# Antibody swaps against a Marinomonas STAS domain-containing protein

The target is a STAS domain-containing protein from Marinomonas.

Target sequence (residues written without a prefix): MSYVEIYDDLIKVKLFGVVNRFDDYTLEFLSDMKVSKIEFDFKNAETIDSYFVGLFFMLYTKGTISFDFYRVNNYCRDVLDMACVYQLVNY

Starting antibody Fv (heavy chain H: and light chain L:, each numbered sequentially): VH: EVQLVESGGGLVQPKGSLKLSCAASGFTLSHYGMNWVRQAPGKGLEWVARIRIDRGEIVTYYADSVKDRFTISRDDSQSMLYLQMNNLKTEDTAMYYCVRGFLDYWGQGTSVTVSS VL: DIQMTQSPASLSASVGETVTITCRASGNIYSTLAWFQQKQGKSPQLLVYNADDLEDGVPSRFSGSGSGTQYSLKINSLQPEDFGSYYCQHASREPWTFGGGTKLEIK

Backbone model:
Amino acid sequence: MSYVEIYDDLIKVKLFGVVNRFDDYTLEFLSDMKVSKIEFDFKNAETIDSYFVGLFFMLYTKGTISFDFYRVNNYCRDVLDMACVYQLVNY
Amino acid sequence: EVQLVESGGGLVQPKGSLKLSCAASGFTLSHYGMNWVRQAPGKGLEWVARIRIDRGEIVTYYADSVKDRFTISRDDSQSMLYLQMNNLKTEDTAMYYCVRGFLDYWGQGTSVTVSS
Amino acid sequence: DIQMTQSPASLSASVGETVTITCRASGNIYSTLAWFQQKQGKSPQLLVYNADDLEDGVPSRFSGSGSGTQYSLKINSLQPEDFGSYYCQHASREPWTFGGGTKLEIK
């Protein structure tokens, strides 16, 4: 699933395994936070789906957050590419 | 096969200009952030510039040593990365590397010598 | 800007020995630290990213560790092909910076 590391104005969201759900604490935390940057770390992610893509777009529409996607594997890249995420963030 | 091939290096006088090119193949350039990294003869590595998309916009970053003198740019339709170097100084003498993403693939480098 | 202080600047070791190279950041880099190997006359190659994650194809005798401002690269059971220069680098925020490098000589 995922867990979050918090540093000043940076949030690191580490993804692991099958990423098809975030717990309510993670969703509420990410929705309410006042940070300038979120870094999604895909090192341990096996797969993502439209649930992750939906979360990304929700955060993106807040309009104030910079994003980096770190170490995206080929499977997750295929999902992000199909959703055209590359137009908004390089990965 | 991922490849990054730099060109355009050479000998140039101080205060001169030079434009480096990097031809990318084996991957879709427009999906990646890209960098220039340099290494002066016998010295360590110095990150020079980064270009990427963030929030749907092109964003560029520079080392303080080159800010306002160097410009990184890209032509994704031709799979090219560029570094325009103006007002060159002797301390800009280095091997210049084209480097992908979070520095996971490096080109072979192109040599720039700034000398009177 | 974050500065990286790398030590030692040079070191000599025999095949089979274990060595450790260290890097200190002037501020928090959030474990966004990479290690590179550069052999004479060649481009650098990524060994470790995110402080402790090995790049694909890197032998398991290499390991990274650390957090906050203190990081290390450990090479167990040195092999002849391990000689060269090693650099740490942070990517926490721009400008990205490298450590000064460590020249590893095998005896």

All structures and binding effects here are computed predictions, not measurements.

## The light chain, CDR-H1 and CDR-H3

Q: What does the framework swap L:Y49G do to the starting design?

A: Predicted affinity stays about level, and the start remains the current lead. The tyrosine lies against Lys43, Tyr70 and Arg71, while glycine only grazes the last two. That packing seems to be worth little in this design.

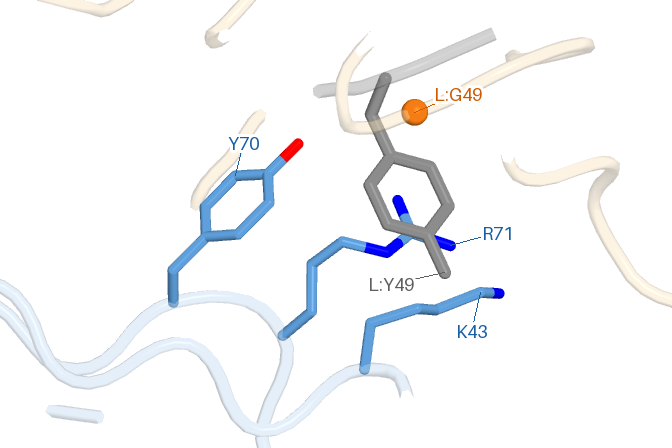
L:Y49G near Lys43, Tyr70 and Arg71, with the old side chain gray, the new one orange and target residues blue. Throughout, dashed lines are the polar contacts of just the one model drawn; the text counts only contacts that most of the models share.

Q: What happens when H:H31R and H:G33A in CDR-H1, H:F102H in CDR-H3 and L:Y30W in CDR-L1 come together?

A: Predicted affinity rises, making this the current lead. H:Arg31 keeps histidine's contact with Tyr86 and adds a salt bridge to Asp81. H:Ala33 trades a backbone hydrogen bond to Asn90 for packing against Tyr91. H:His102 sits against Asp68 and Tyr70 as phenylalanine did, but also hydrogen-bonds to Asp68. L:Trp30 extends the contact with Tyr7 and Leu10 to Asp8. This design cannot apportion the credit.

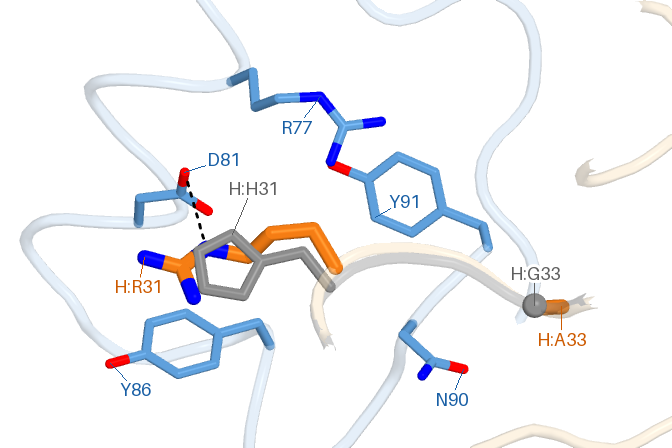
H:H31R and H:G33A with Asp81, Tyr86, Asn90 and Tyr91.

Q: And if H:H102F alone restores the phenylalanine?

A: Predicted affinity falls sharply, so histidine stays. Phenylalanine still meets Tyr70 but cannot hydrogen-bond to Asp68, and two light-chain hydrogen bonds also disappear. A ring with a polar group apparently suits a spot bordered by both a tyrosine and a carboxylate.

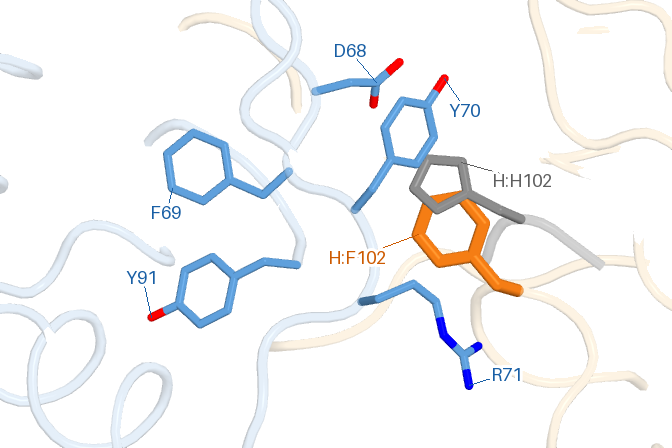
H:H102F beside Asp68 and Tyr70.

Q: How does L:S31F fare in CDR-L1?

A: It brings a large fall in predicted affinity and is dropped. Serine only brushes Lys12, whereas phenylalanine rests on Tyr7. However, the L:Trp30 backbone bond to Lys12 and the H:Arg52 salt bridge to Asp68 are lost, suggesting that the bulky ring shifts the fit.

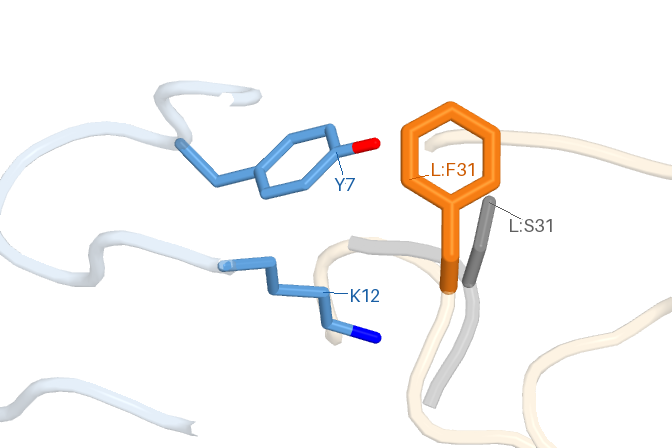
L:S31F with Tyr7 and Lys12.

Q: What comes of pairing H:T28K in CDR-H1 with L:A91N in CDR-L3?

A: Predicted affinity rises, and both swaps join the current lead. The contacts do not explain why: neither residue at H:28 holds on to the target, and L:Asn91, like alanine, only skims Tyr70.

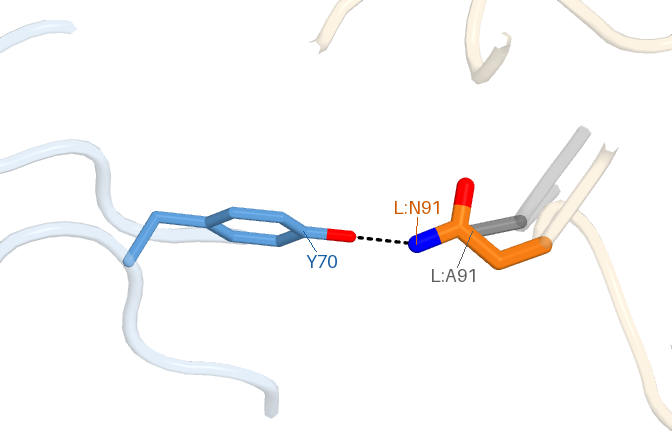
L:A91N near Tyr70.

## CDR-H2 and the light chain

Q: What about H:I53M in CDR-H2 together with L:Y49K?

A: Predicted affinity falls steeply, and the current lead stands. Methionine extends isoleucine's packing on Leu88 and Asn90 to Gln87 and Val89. Lysine touches Arg71 as tyrosine did, but brings a positive charge to a positive neighbour. That could be costly, though either swap may be responsible.

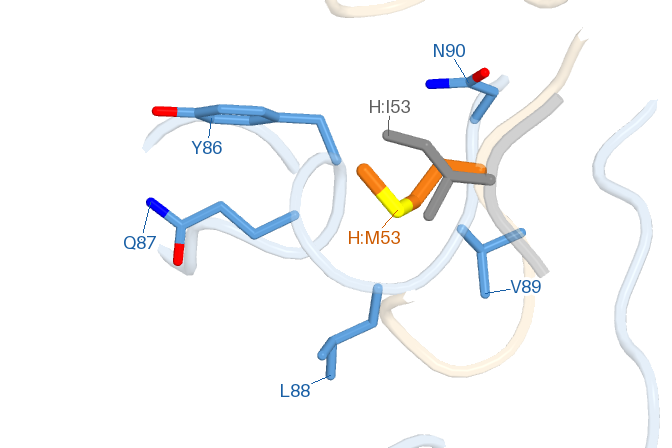
H:I53M along Gln87, Leu88, Val89 and Asn90.

Q: What is the effect of H:R52E in CDR-H2 with L:T32Q in CDR-L1?

A: Predicted affinity hardly moves, and neither swap is kept. Arginine's salt bridge to Asp68 and bond to the Phe67 backbone give way to a like-charge encounter with Asp68. Glutamine hydrogen-bonds to Glu39, which threonine scarcely reached. Gains and losses may cancel.

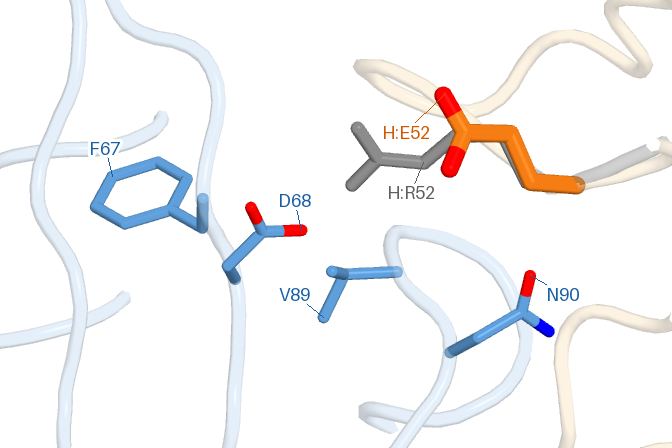
H:R52E with Phe67 and Asp68.

Q: How do H:I53Y and H:R55G in CDR-H2 combine with L:L54P and L:E55R in CDR-L2?

A: There is a large fall in predicted affinity, so all are discarded. H:Tyr53 loses isoleucine's packing on Leu88. H:Gly55 keeps a backbone bond to Leu88 but gives up arginine's hold on Gly63 through Ser66. L:Arg55 forfeits glutamate's salt bridge to Arg71, while L:54 has no lasting contact before or after. Several of these losses could contribute.

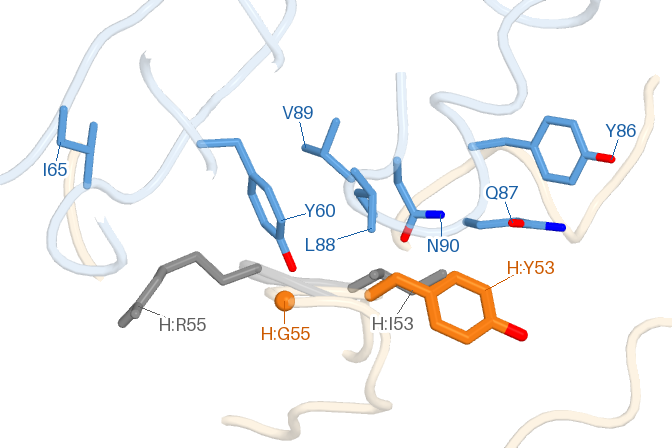
H:I53Y and H:R55G with Ile65, Leu88 and Asn90.

## Around Asp68, Tyr70 and Asn90

Q: Where do H:R50P in CDR-H2 and L:N91Y take the design?

A: Predicted affinity falls, and the current lead is unchanged. Tyrosine packs against Tyr70 more fully than asparagine, while proline loses arginine's faint touch on Asp68. Nearby H:Arg52 lets go of Asp68 and Phe67, perhaps because proline distorts the backbone or the new ring crowds the site.

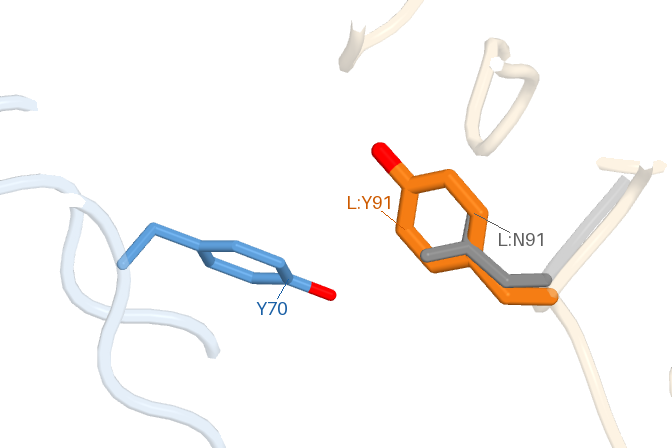
L:N91Y beside Tyr70.

Q: What does H:G101E do in CDR-H3?

A: Predicted affinity rises, and this design becomes the current lead. Glycine had no stable contact, and glutamate sits near the like-charged Asp68, which cannot explain a gain. The benefit may be indirect: L:Ser31 and L:Asn50 gain hydrogen bonds to Lys12, and L:Tyr49 gains one to Asp41.

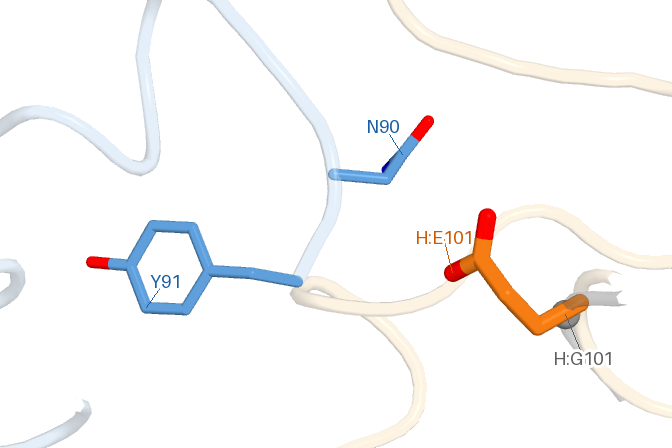
H:G101E with Asn90 and Tyr91.

Q: How does the design respond to H:I53V plus L:N91F?

A: Predicted affinity falls a long way, and both are set aside. Valine preserves isoleucine's contacts with Leu88, Val89 and Asn90. L:Asn91 hydrogen-bonds to Tyr70 in the current lead, and phenylalanine can only pack there. The H:His102 bond to Asp68 goes too. Damage to this polar network is a plausible cause, though valine cannot be cleared.

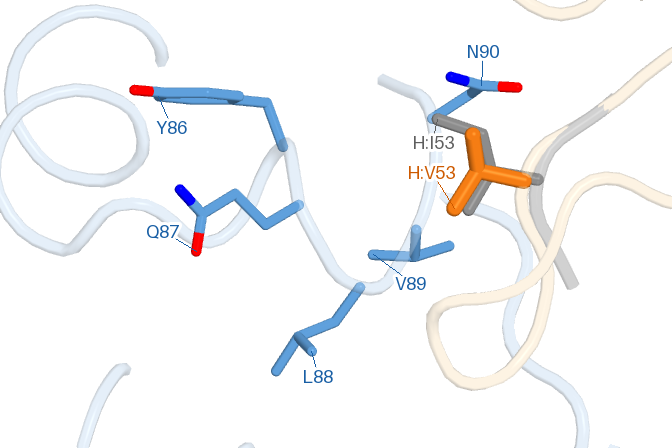
H:I53V along Leu88, Val89 and Asn90.

## CDR-H1, CDR-H2 and the light-chain flank

Q: What follows from H:R31V, H:Y32L and H:R55W, along with L:D53Y in CDR-L2?

A: A steep fall in predicted affinity, so none is carried forward. H:Val31 loses the Asp81 salt bridge, and H:Leu32 loses tyrosine's hydrogen bond to Arg77. H:Trp55 covers Gly63 through Ser66 but lacks arginine's bonds to the backbone of Tyr60, Gly63 and Ile65. L:Tyr53 reduces a salt bridge with Lys14 to a hydrogen bond. Greasier side chains seem poor substitutes for these polar ones, at least collectively.

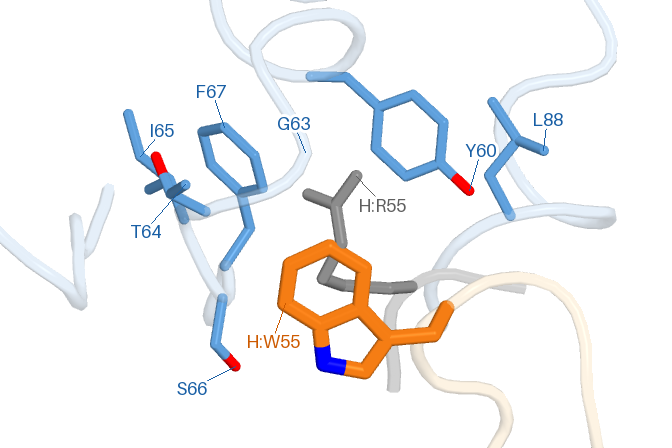
H:R55W with Tyr60, Gly63, Ile65 and Ser66.

Q: What about H:A33P, H:R55L and H:G56K, with L:N50D in CDR-L2?

A: Predicted affinity falls heavily, and the current lead holds. The complex cannot be modelled reliably, so the new contacts are unknown. The replaced residues had engaged Asn90, the Tyr60 to Ile65 stretch, Leu88 and Lys12, respectively, and no single swap can be blamed.

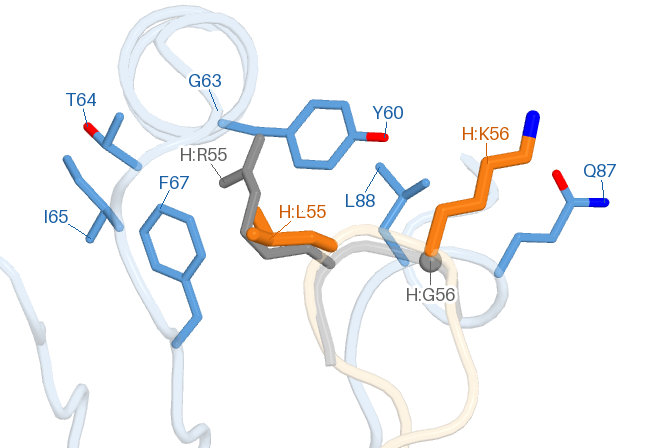
H:R55L and H:G56K with Tyr60, Gly63, Ile65 and Leu88.

Q: What does H:R31I do by itself?

A: Predicted affinity falls sharply, and arginine is retained. Isoleucine keeps the backbone bonds to Asn90 and Tyr91 and touches Arg77, but loses the Asp81 salt bridge and the packing on Tyr86 and Tyr91. Arginine's reach and charge both appear useful here.

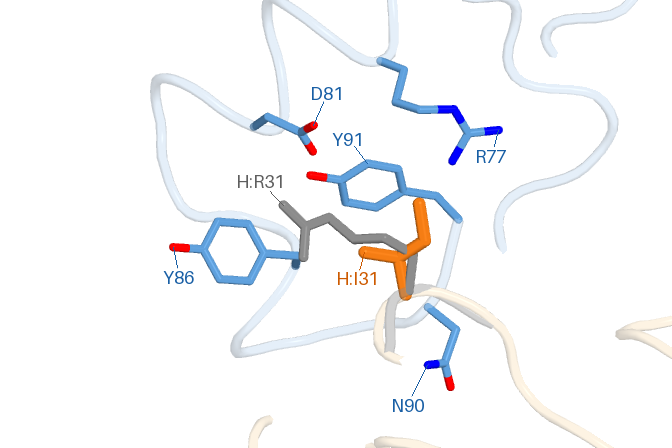
H:R31I with Arg77, Asp81, Tyr86 and Tyr91.

Q: And L:Y49S on its own?

A: Predicted affinity falls, so tyrosine stays. Serine only grazes Arg71, giving up the packing on Tyr70 and Arg71 and the hydrogen bond to Asp41. Salt bridges to Asp68 and Lys14 also vanish elsewhere. Glycine was tolerated before the Asp41 bond existed, so the tyrosine's value probably depends on the surrounding fit.

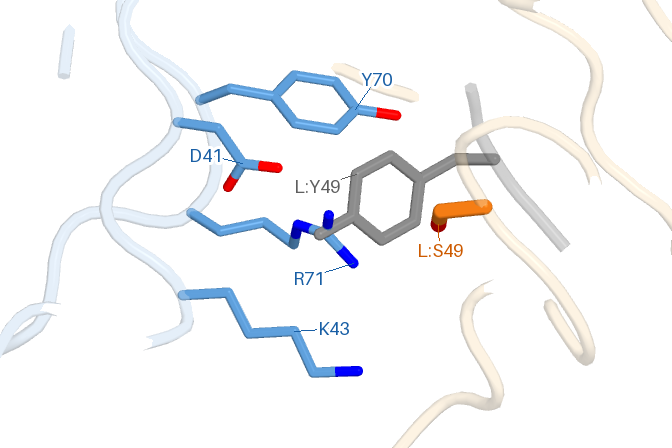
L:Y49S with Asp41, Tyr70 and Arg71.

Q: How do H:A33N and L:W30T fare together?

A: The fall in predicted affinity is large, and neither is adopted. Asparagine adds a hydrogen bond to alanine's contact with Asn90, but H:Arg31, H:Ile53 and H:Arg55 lose backbone bonds to Asn90 or Leu88. Threonine keeps Tyr7 and Lys12 but misses tryptophan's contacts with Asp8 and Leu10. Crowding at one site or lost coverage at the other could explain it.

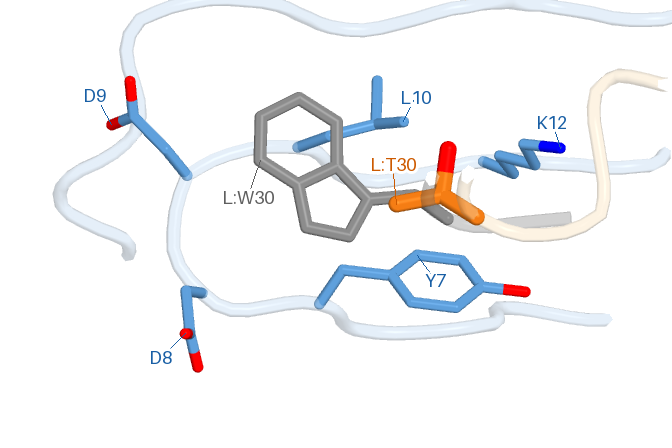
L:W30T with Tyr7, Asp8, Leu10 and Lys12.

## The whole interface

The best design carries H:T28K, H:H31R, H:G33A, H:G101E, H:F102H, L:Y30W and L:A91N. Its predicted affinity is far above the start's, and its interface is modelled with confidence.

Final sequence: VH: EVQLVESGGGLVQPKGSLKLSCAASGFKLSRYAMNWVRQAPGKGLEWVARIRIDRGEIVTYYADSVKDRFTISRDDSQSMLYLQMNNLKTEDTAMYYCVREHLDYWGQGTSVTVSS VL: DIQMTQSPASLSASVGETVTITCRASGNIWSTLAWFQQKQGKSPQLLVYNADDLEDGVPSRFSGSGSGTQYSLKINSLQPEDFGSYYCQHNSREPWTFGGGTKLEIK

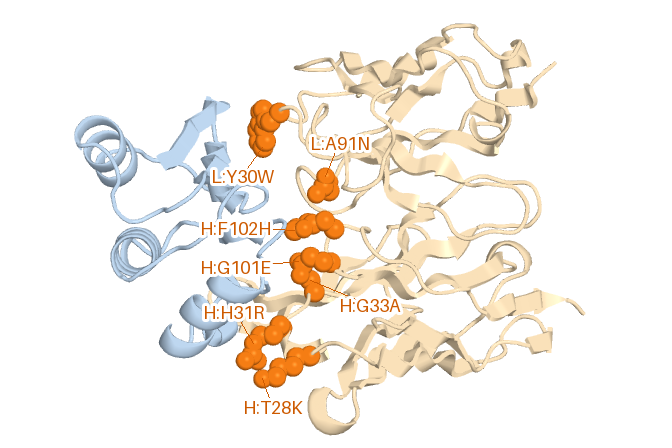
The final complex, with the target pale blue, the binder pale orange and side chains that differ from the start as orange spheres.

The predictions favor polar partners placed within a packed surface. Single swaps give the clearest support to arginine at H:31 for Asp81, histidine at H:102 for Asp68 and Tyr70, and, in the final setting, tyrosine at L:49 for Asp41 and Arg71. They also favor a small residue at L:31 and glutamate at H:101, whose benefit appears indirect.

Grouped swaps point less firmly to H:Arg55 for the backbone from Tyr60 to Ile65, H:Ile53 along Leu88 to Asn90, a small residue at H:33, a large ring at L:30 and L:Asn91 for Tyr70. Acidic L:Asp53 and L:Glu55 complement Lys14 and Arg71.

The predictions argue against replacing these polar contacts with hydrophobic ones, or adding bulk that disturbs the hydrogen bonds to Lys12, Leu88 and Asn90.